Reshaping a nanobody against a bacterial winged helix regulator

An arginine stands out on one strand of this bacterial winged helix-turn-helix transcriptional regulator, offering both a positive charge and a flat surface between a helical patch and a proline-rich loop.

Target sequence: METLEGKWKFAIIYELLKKDCFRFKELERQIEGITPRMLIKELKALEKSDIISRKQYPTIPPKVEYALTKHGATLQPIMNVMHDWGKLHLDRKKKK

Starting nanobody: EVQLVESGGGVVQPGGSLRLSCAASGFILSDDAGYWYRQAAGIERELIASIEDDGGTRYVDSVKGRFTISRDNSENTMYLQMNSLRAEDTGLYYCATVVLTEYSEETVWGQGTLVTVSS

Nobody measured binding here, so every structure and outcome is a computed prediction. Numbering runs sequentially along each chain and follows no antibody scheme.

At the start, binder Asp32 and Glu102 formed salt bridges with target Arg54 and Arg37, respectively. Binder Tyr35, Tyr37, Leu47 and Trp109 lay against the target loop from Pro58 to Pro62, while CDR3 reached across the strands and helices. Each round modified the parent sequence, meaning the best design so far.

For this binder, Y103I+T107Y was predicted to hinder binding. In CDR3, Tyr103 had grazed target Pro36, Arg37 and Ile40, and Thr107 had grazed Pro61 and Pro62. The variant could not be placed reliably, so neither substitution could be singled out.

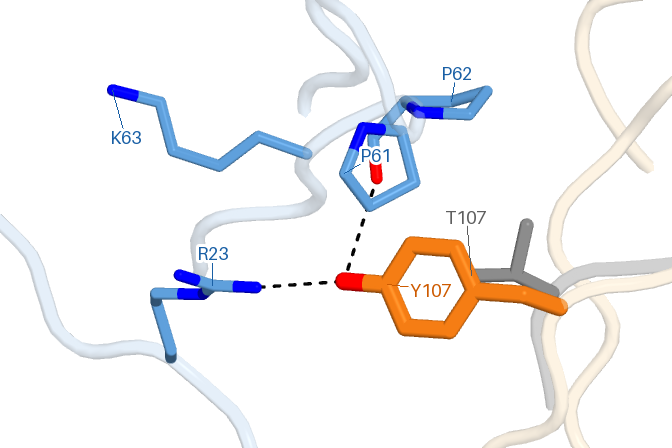
T107Y beside target Pro61 and Pro62, with the old side chain gray, the new one orange and target residues blue. These views use one predicted model apiece and draw its polar contacts as dashes; the text follows the consensus of the predictions, so the two can differ.

The V99W+E102Y variant was expected to bind less tightly than the parent sequence. It put a bulky ring where CDR3 Val99 had skimmed target Arg54 and removed the charge that paired with target Arg37. Either could have mattered, but no dependable pose emerged.

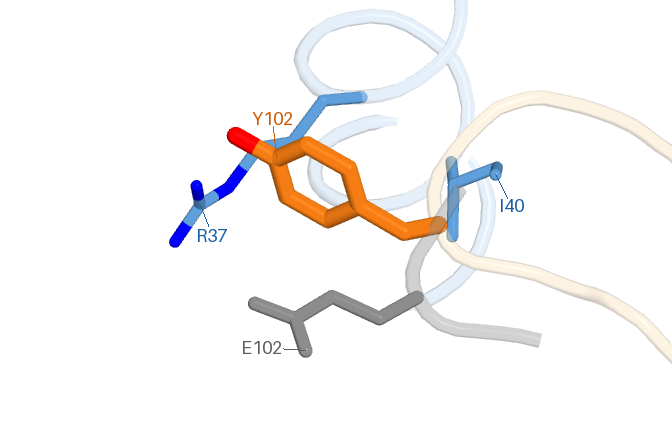
E102Y laid onto the earlier design's pose, near target Arg37 and Ile40.

With Y35F+E102P, predicted binding held steady. In CDR1, Phe35 kept the packing against target Pro58 and Pro62 and added Gln56 and Tyr57, while binder Pro102 gave up the salt bridge to Arg37. A gain may have offset a loss, and the parent sequence stayed unchanged.

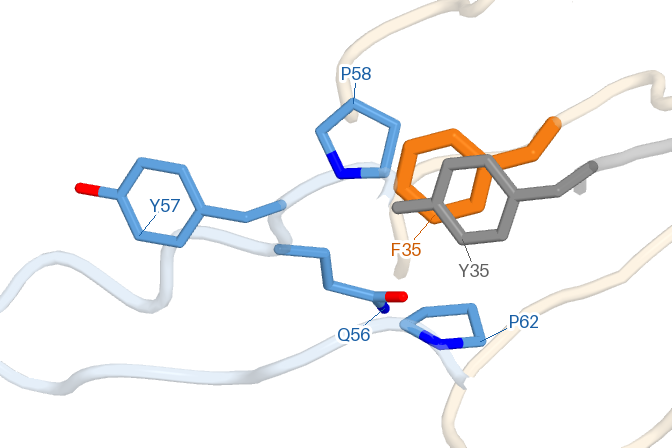
Y35F among target Gln56, Tyr57, Pro58 and Pro62.

Carrying D32Y+E102D, the binder was predicted to bind better than the parent sequence. CDR1 Tyr32 traded a salt bridge with target Arg54 for packing, plausibly because an aromatic ring sits well against arginine. The shorter binder Asp102 lost its salt bridge and only brushed target Arg37, Ile40 and Lys44. Both substitutions were carried forward.

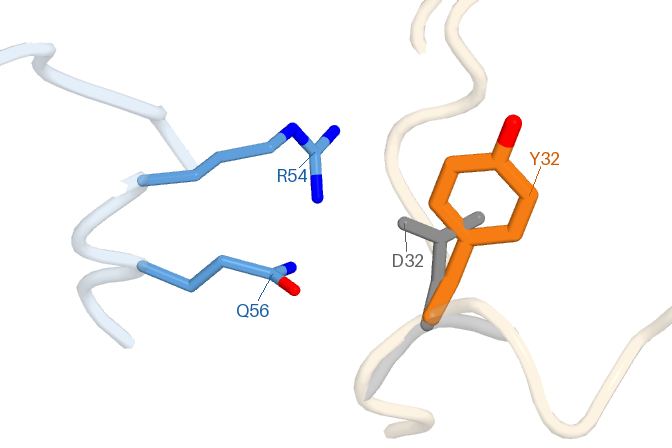
D32Y beside target Arg54 and Gln56.

The computed consequence of V98D+S104T was greatly weakened binding. CDR3 Val98 had made a backbone hydrogen bond to target Arg54 and nestled against Pro62 and Val64, whereas binder Ser104 hardly reached Ile40. A charge in that nonpolar spot was the likelier problem, though there was no trustworthy pose to check.

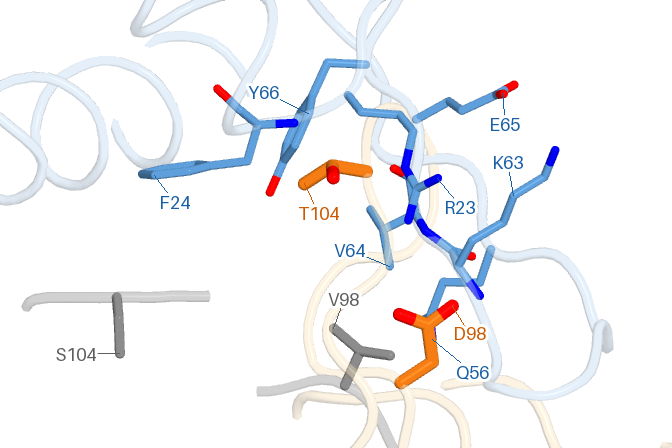
V98D+S104T laid onto the earlier design's pose, with target Phe24, Gln56, Val64 and Tyr66.

For this binder, D102E was predicted to help binding, and it was kept. Glutamate's extra methylene apparently supplied the reach to restore the salt bridge with target Arg37. This reversion also left D32Y as the only difference from the start, showing that the tyrosine was favored on its own.

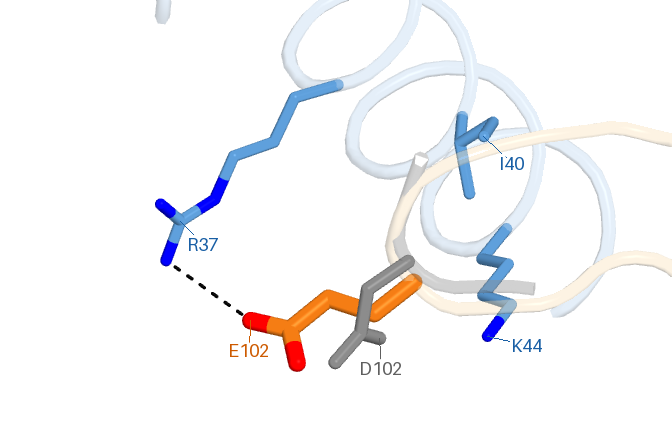
D102E near target Arg37, Ile40 and Lys44.

The V98T+T101D variant was expected to bind far less tightly than the parent sequence. Binder Val98 had rested against target Gln56, Pro62 and Val64, while binder Thr101 had only skirted Ile40 and Lys44. Threonine resembles valine in shape, so its polarity may have hurt, but the paired substitution and an uncertain pose left that open.

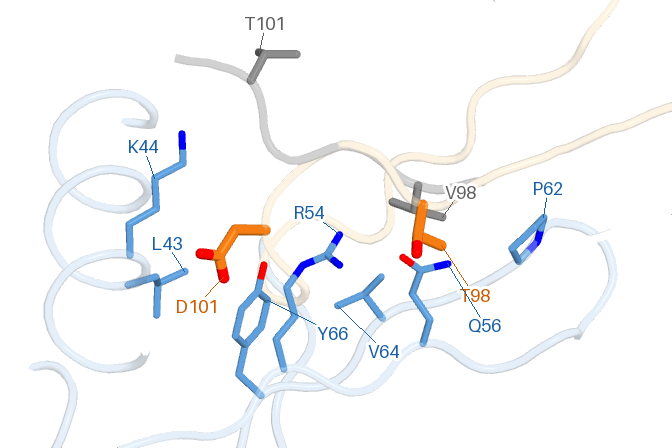
V98T+T101D laid onto the earlier design's pose, with target Lys44, Arg54, Pro62 and Val64.

With V98L, modelled binding weakened sharply, and no reliable pose remained. This round isolated binder position 98. Leucine is nonpolar too, but longer and branched farther from the backbone, suggesting that the space by target Pro62 and Val64 demanded a particular shape.

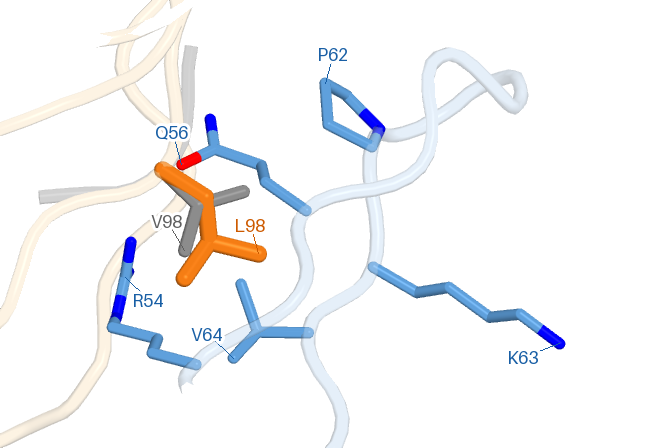
V98L near target Gln56, Pro62 and Val64.

Carrying E105Q+T107V, the binder was predicted to bind worse than the parent sequence. CDR3 Gln105 still touched target Phe24 and hydrogen-bonded to Tyr66, and it added Val64, while binder Val107 added Pro61. However, binder Leu100 lost its backbone hydrogen bond to target Lys44. That loss, or the missing negative charge, may have outweighed the extra packing.

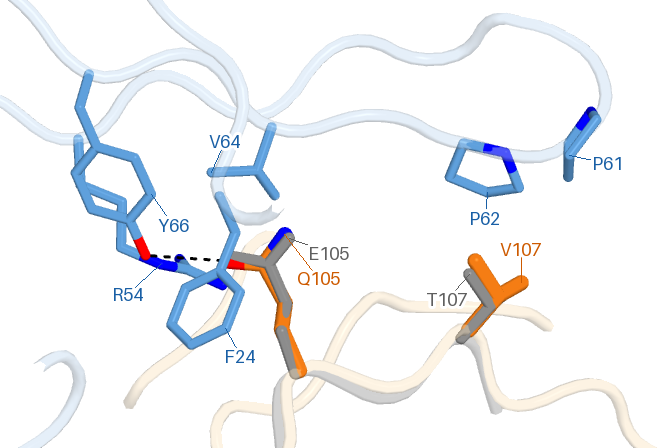
E105Q+T107V with target Phe24, Pro61, Pro62, Val64 and Tyr66.

The predicted consequence of Y32M+L100Q was weakened binding. Binder Met32 made no lasting contact where tyrosine had covered target Arg54. CDR3 Gln100 kept target Ile40 and hydrogen-bonded to Tyr66 but let go of Phe24 and Lys44. Binder Val98 also lost its backbone bond to Arg54, and new packing elsewhere apparently did not compensate.

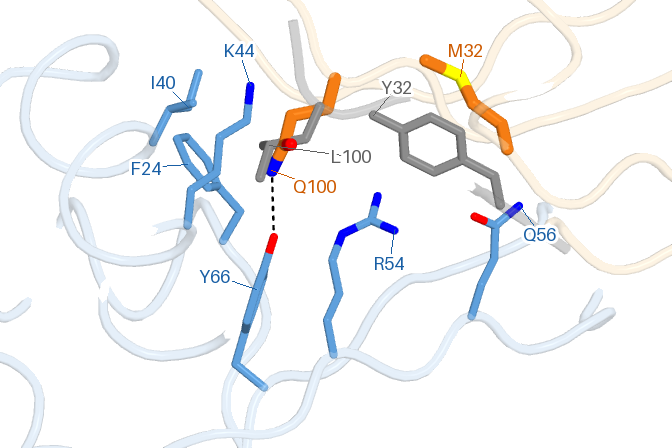
Y32M+L100Q with target Phe24, Ile40, Lys44, Arg54 and Tyr66.

For this binder, V99A+S104K was computed to help binding, and both substitutions joined the parent sequence. These CDR3 positions only grazed target Arg54 and Ile40, before and after, so their own contacts did not explain the gain. Framework Tyr37 acquired a hydrogen bond to the backbone of target Pro58, perhaps reflecting a small shift in seating.

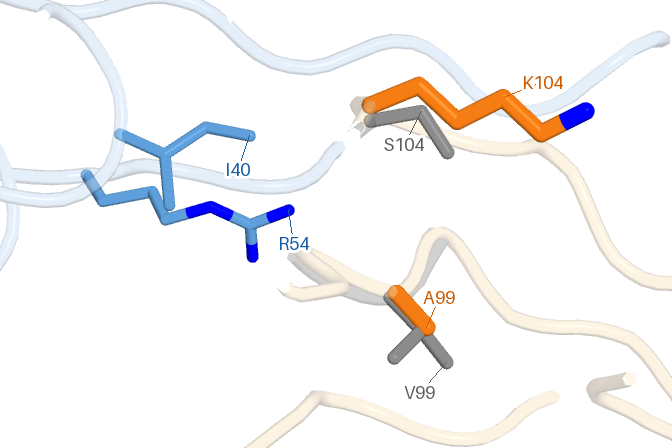
V99A+S104K near target Ile40 and Arg54.

The Y35F+E105D variant was expected to bind much less tightly than the parent sequence. By then, binder Tyr35 hydrogen-bonded to the backbone of target Gln56 and Tyr57. Phenylalanine, lacking the hydroxyl, lost both residues, while binder Asp105 retained glutamate's contacts, including a salt bridge with target Arg54. Y35F may have been tolerated earlier because those hydrogen bonds had not yet formed, although E105D could have shared the blame.

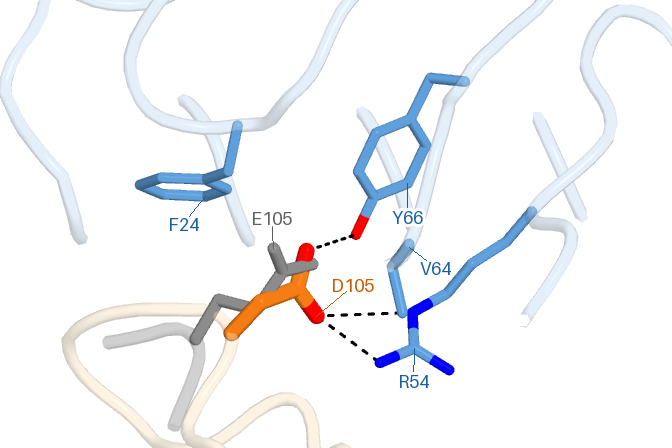
E105D among target Phe24, Arg54, Val64 and Tyr66.

With G56S, computed binding stayed about level. Neither glycine nor serine at this CDR2 position made lasting contact with the target, and the substitution was not kept.

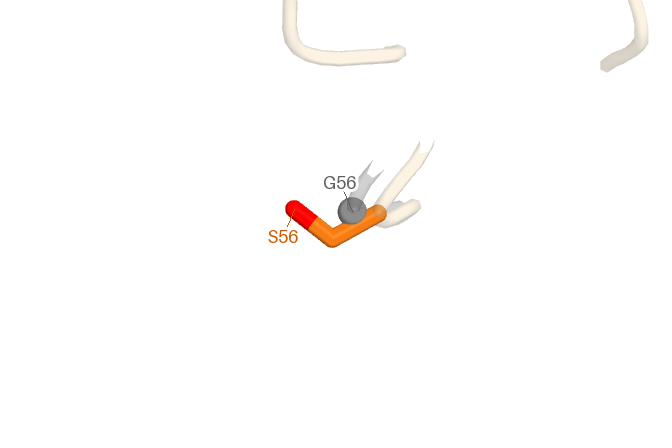
G56S, with no target residue close enough to draw.

Carrying Y103F, the binder was predicted to bind like the parent sequence. Either ring leaned on target Arg37, suggesting that this CDR3 hydroxyl contributed little. The tyrosine stayed.

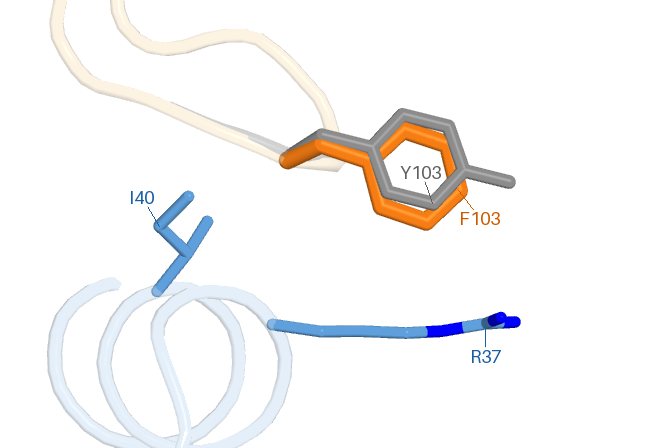
Y103F beside target Arg37 and Ile40.

The modelled consequence of G34A+Y103D was strengthened binding, and both substitutions were adopted. CDR1 Ala34 just reached target Gln56, where glycine had made no steady contact. Binder Asp103 swapped packing against target Arg37 for glancing contacts there, and binder Leu100 left Phe24. Alanine may have stiffened its loop, or aspartate suited the nearby positive charge, but the contacts did not settle it.

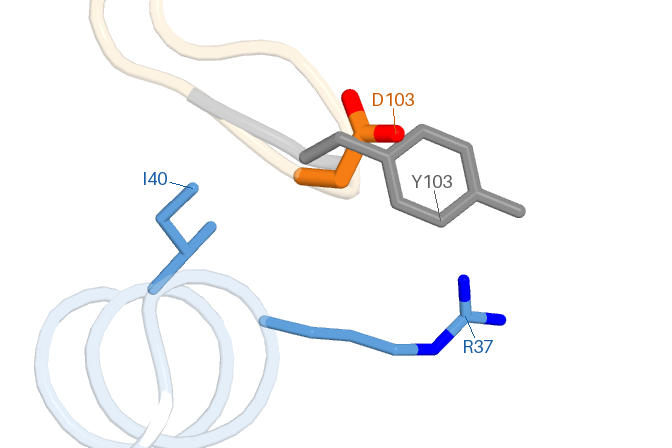
Y103D beside target Arg37 and Ile40.

For this binder, Y32F+A96L was predicted to hinder binding. Binder Phe32 still lay against target Arg54, and CDR3 Leu96 met Pro62 as alanine had. Yet binder Tyr35 lost a hydrogen bond to target Gln56 and its packing with Tyr57 and Pro62. The larger leucine may have displaced it, though neither substitution was tried alone.

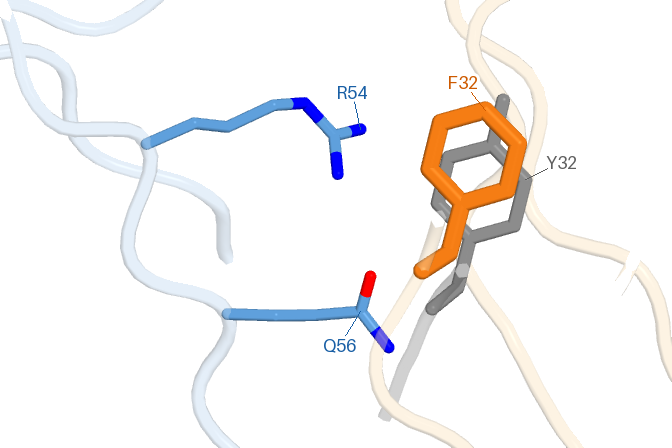
Y32F beside target Arg54 and Gln56.

The Y35L variant was expected to bind less tightly than the parent sequence. Leucine kept packing against target Gln56, Pro58 and Pro62 but lost Tyr57 and the hydrogen bonds to Gln56. Binder Tyr37 and Thr97 also lost hydrogen bonds, suggesting that Tyr35 had helped position its neighbors.

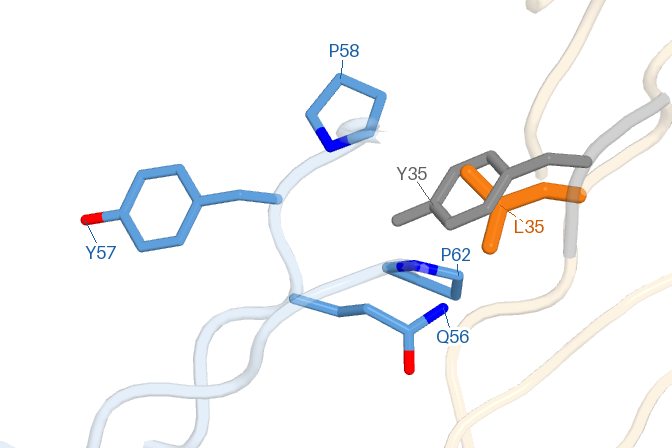
Y35L among target Gln56, Tyr57, Pro58 and Pro62.

The best design overall carried D32Y+G34A+V99A+Y103D+S104K. It was predicted to bind far better than the starting nanobody, with a confidently modelled interface.

Final sequence: EVQLVESGGGVVQPGGSLRLSCAASGFILSDYAAYWYRQAAGIERELIASIEDDGGTRYVDSVKGRFTISRDNSENTMYLQMNSLRAEDTGLYYCATVALTEDKEETVWGQGTLVTVSS

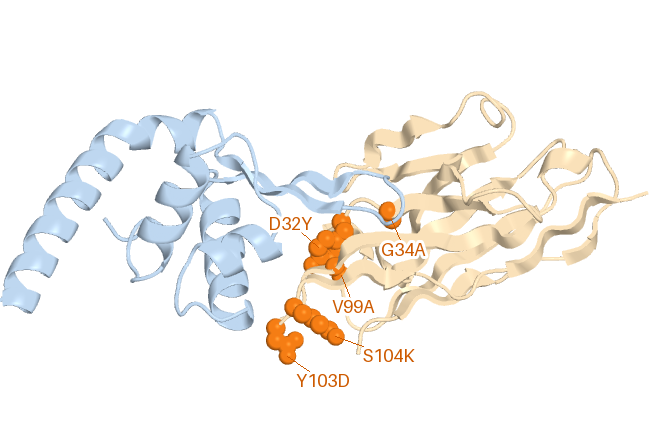
The whole final complex, with the target pale blue, the binder pale orange and side chains that differ from the start as orange spheres.

Taken together, the predictions favored a binder that wrapped the target's proline-rich loop with Tyr35, Tyr37, Leu47 and Trp109 and held the adjoining strand through backbone hydrogen bonds from Ala33 and Val98. Position 35 did best with both a ring and a hydroxyl, and position 98 with compact, nonpolar valine. Target Arg54 was best served by binder Tyr32 for packing and Glu105 for charge, while target Arg37 preferred glutamate's reach over aspartate at binder position 102. Binder Leu100 supplied nonpolar contact with the helix at Ile40 and Lys44.

The predictions argued against replacing binder Val98 or putting leucine at 35. Less certainly, since these came in pairs, they disfavored extra bulk at 96, a polar residue at 100, and shortening or neutralizing Glu105. They rewarded some changes at the lightly touching binder positions 34, 99, 103 and 104, but those gains belonged to pairs as well.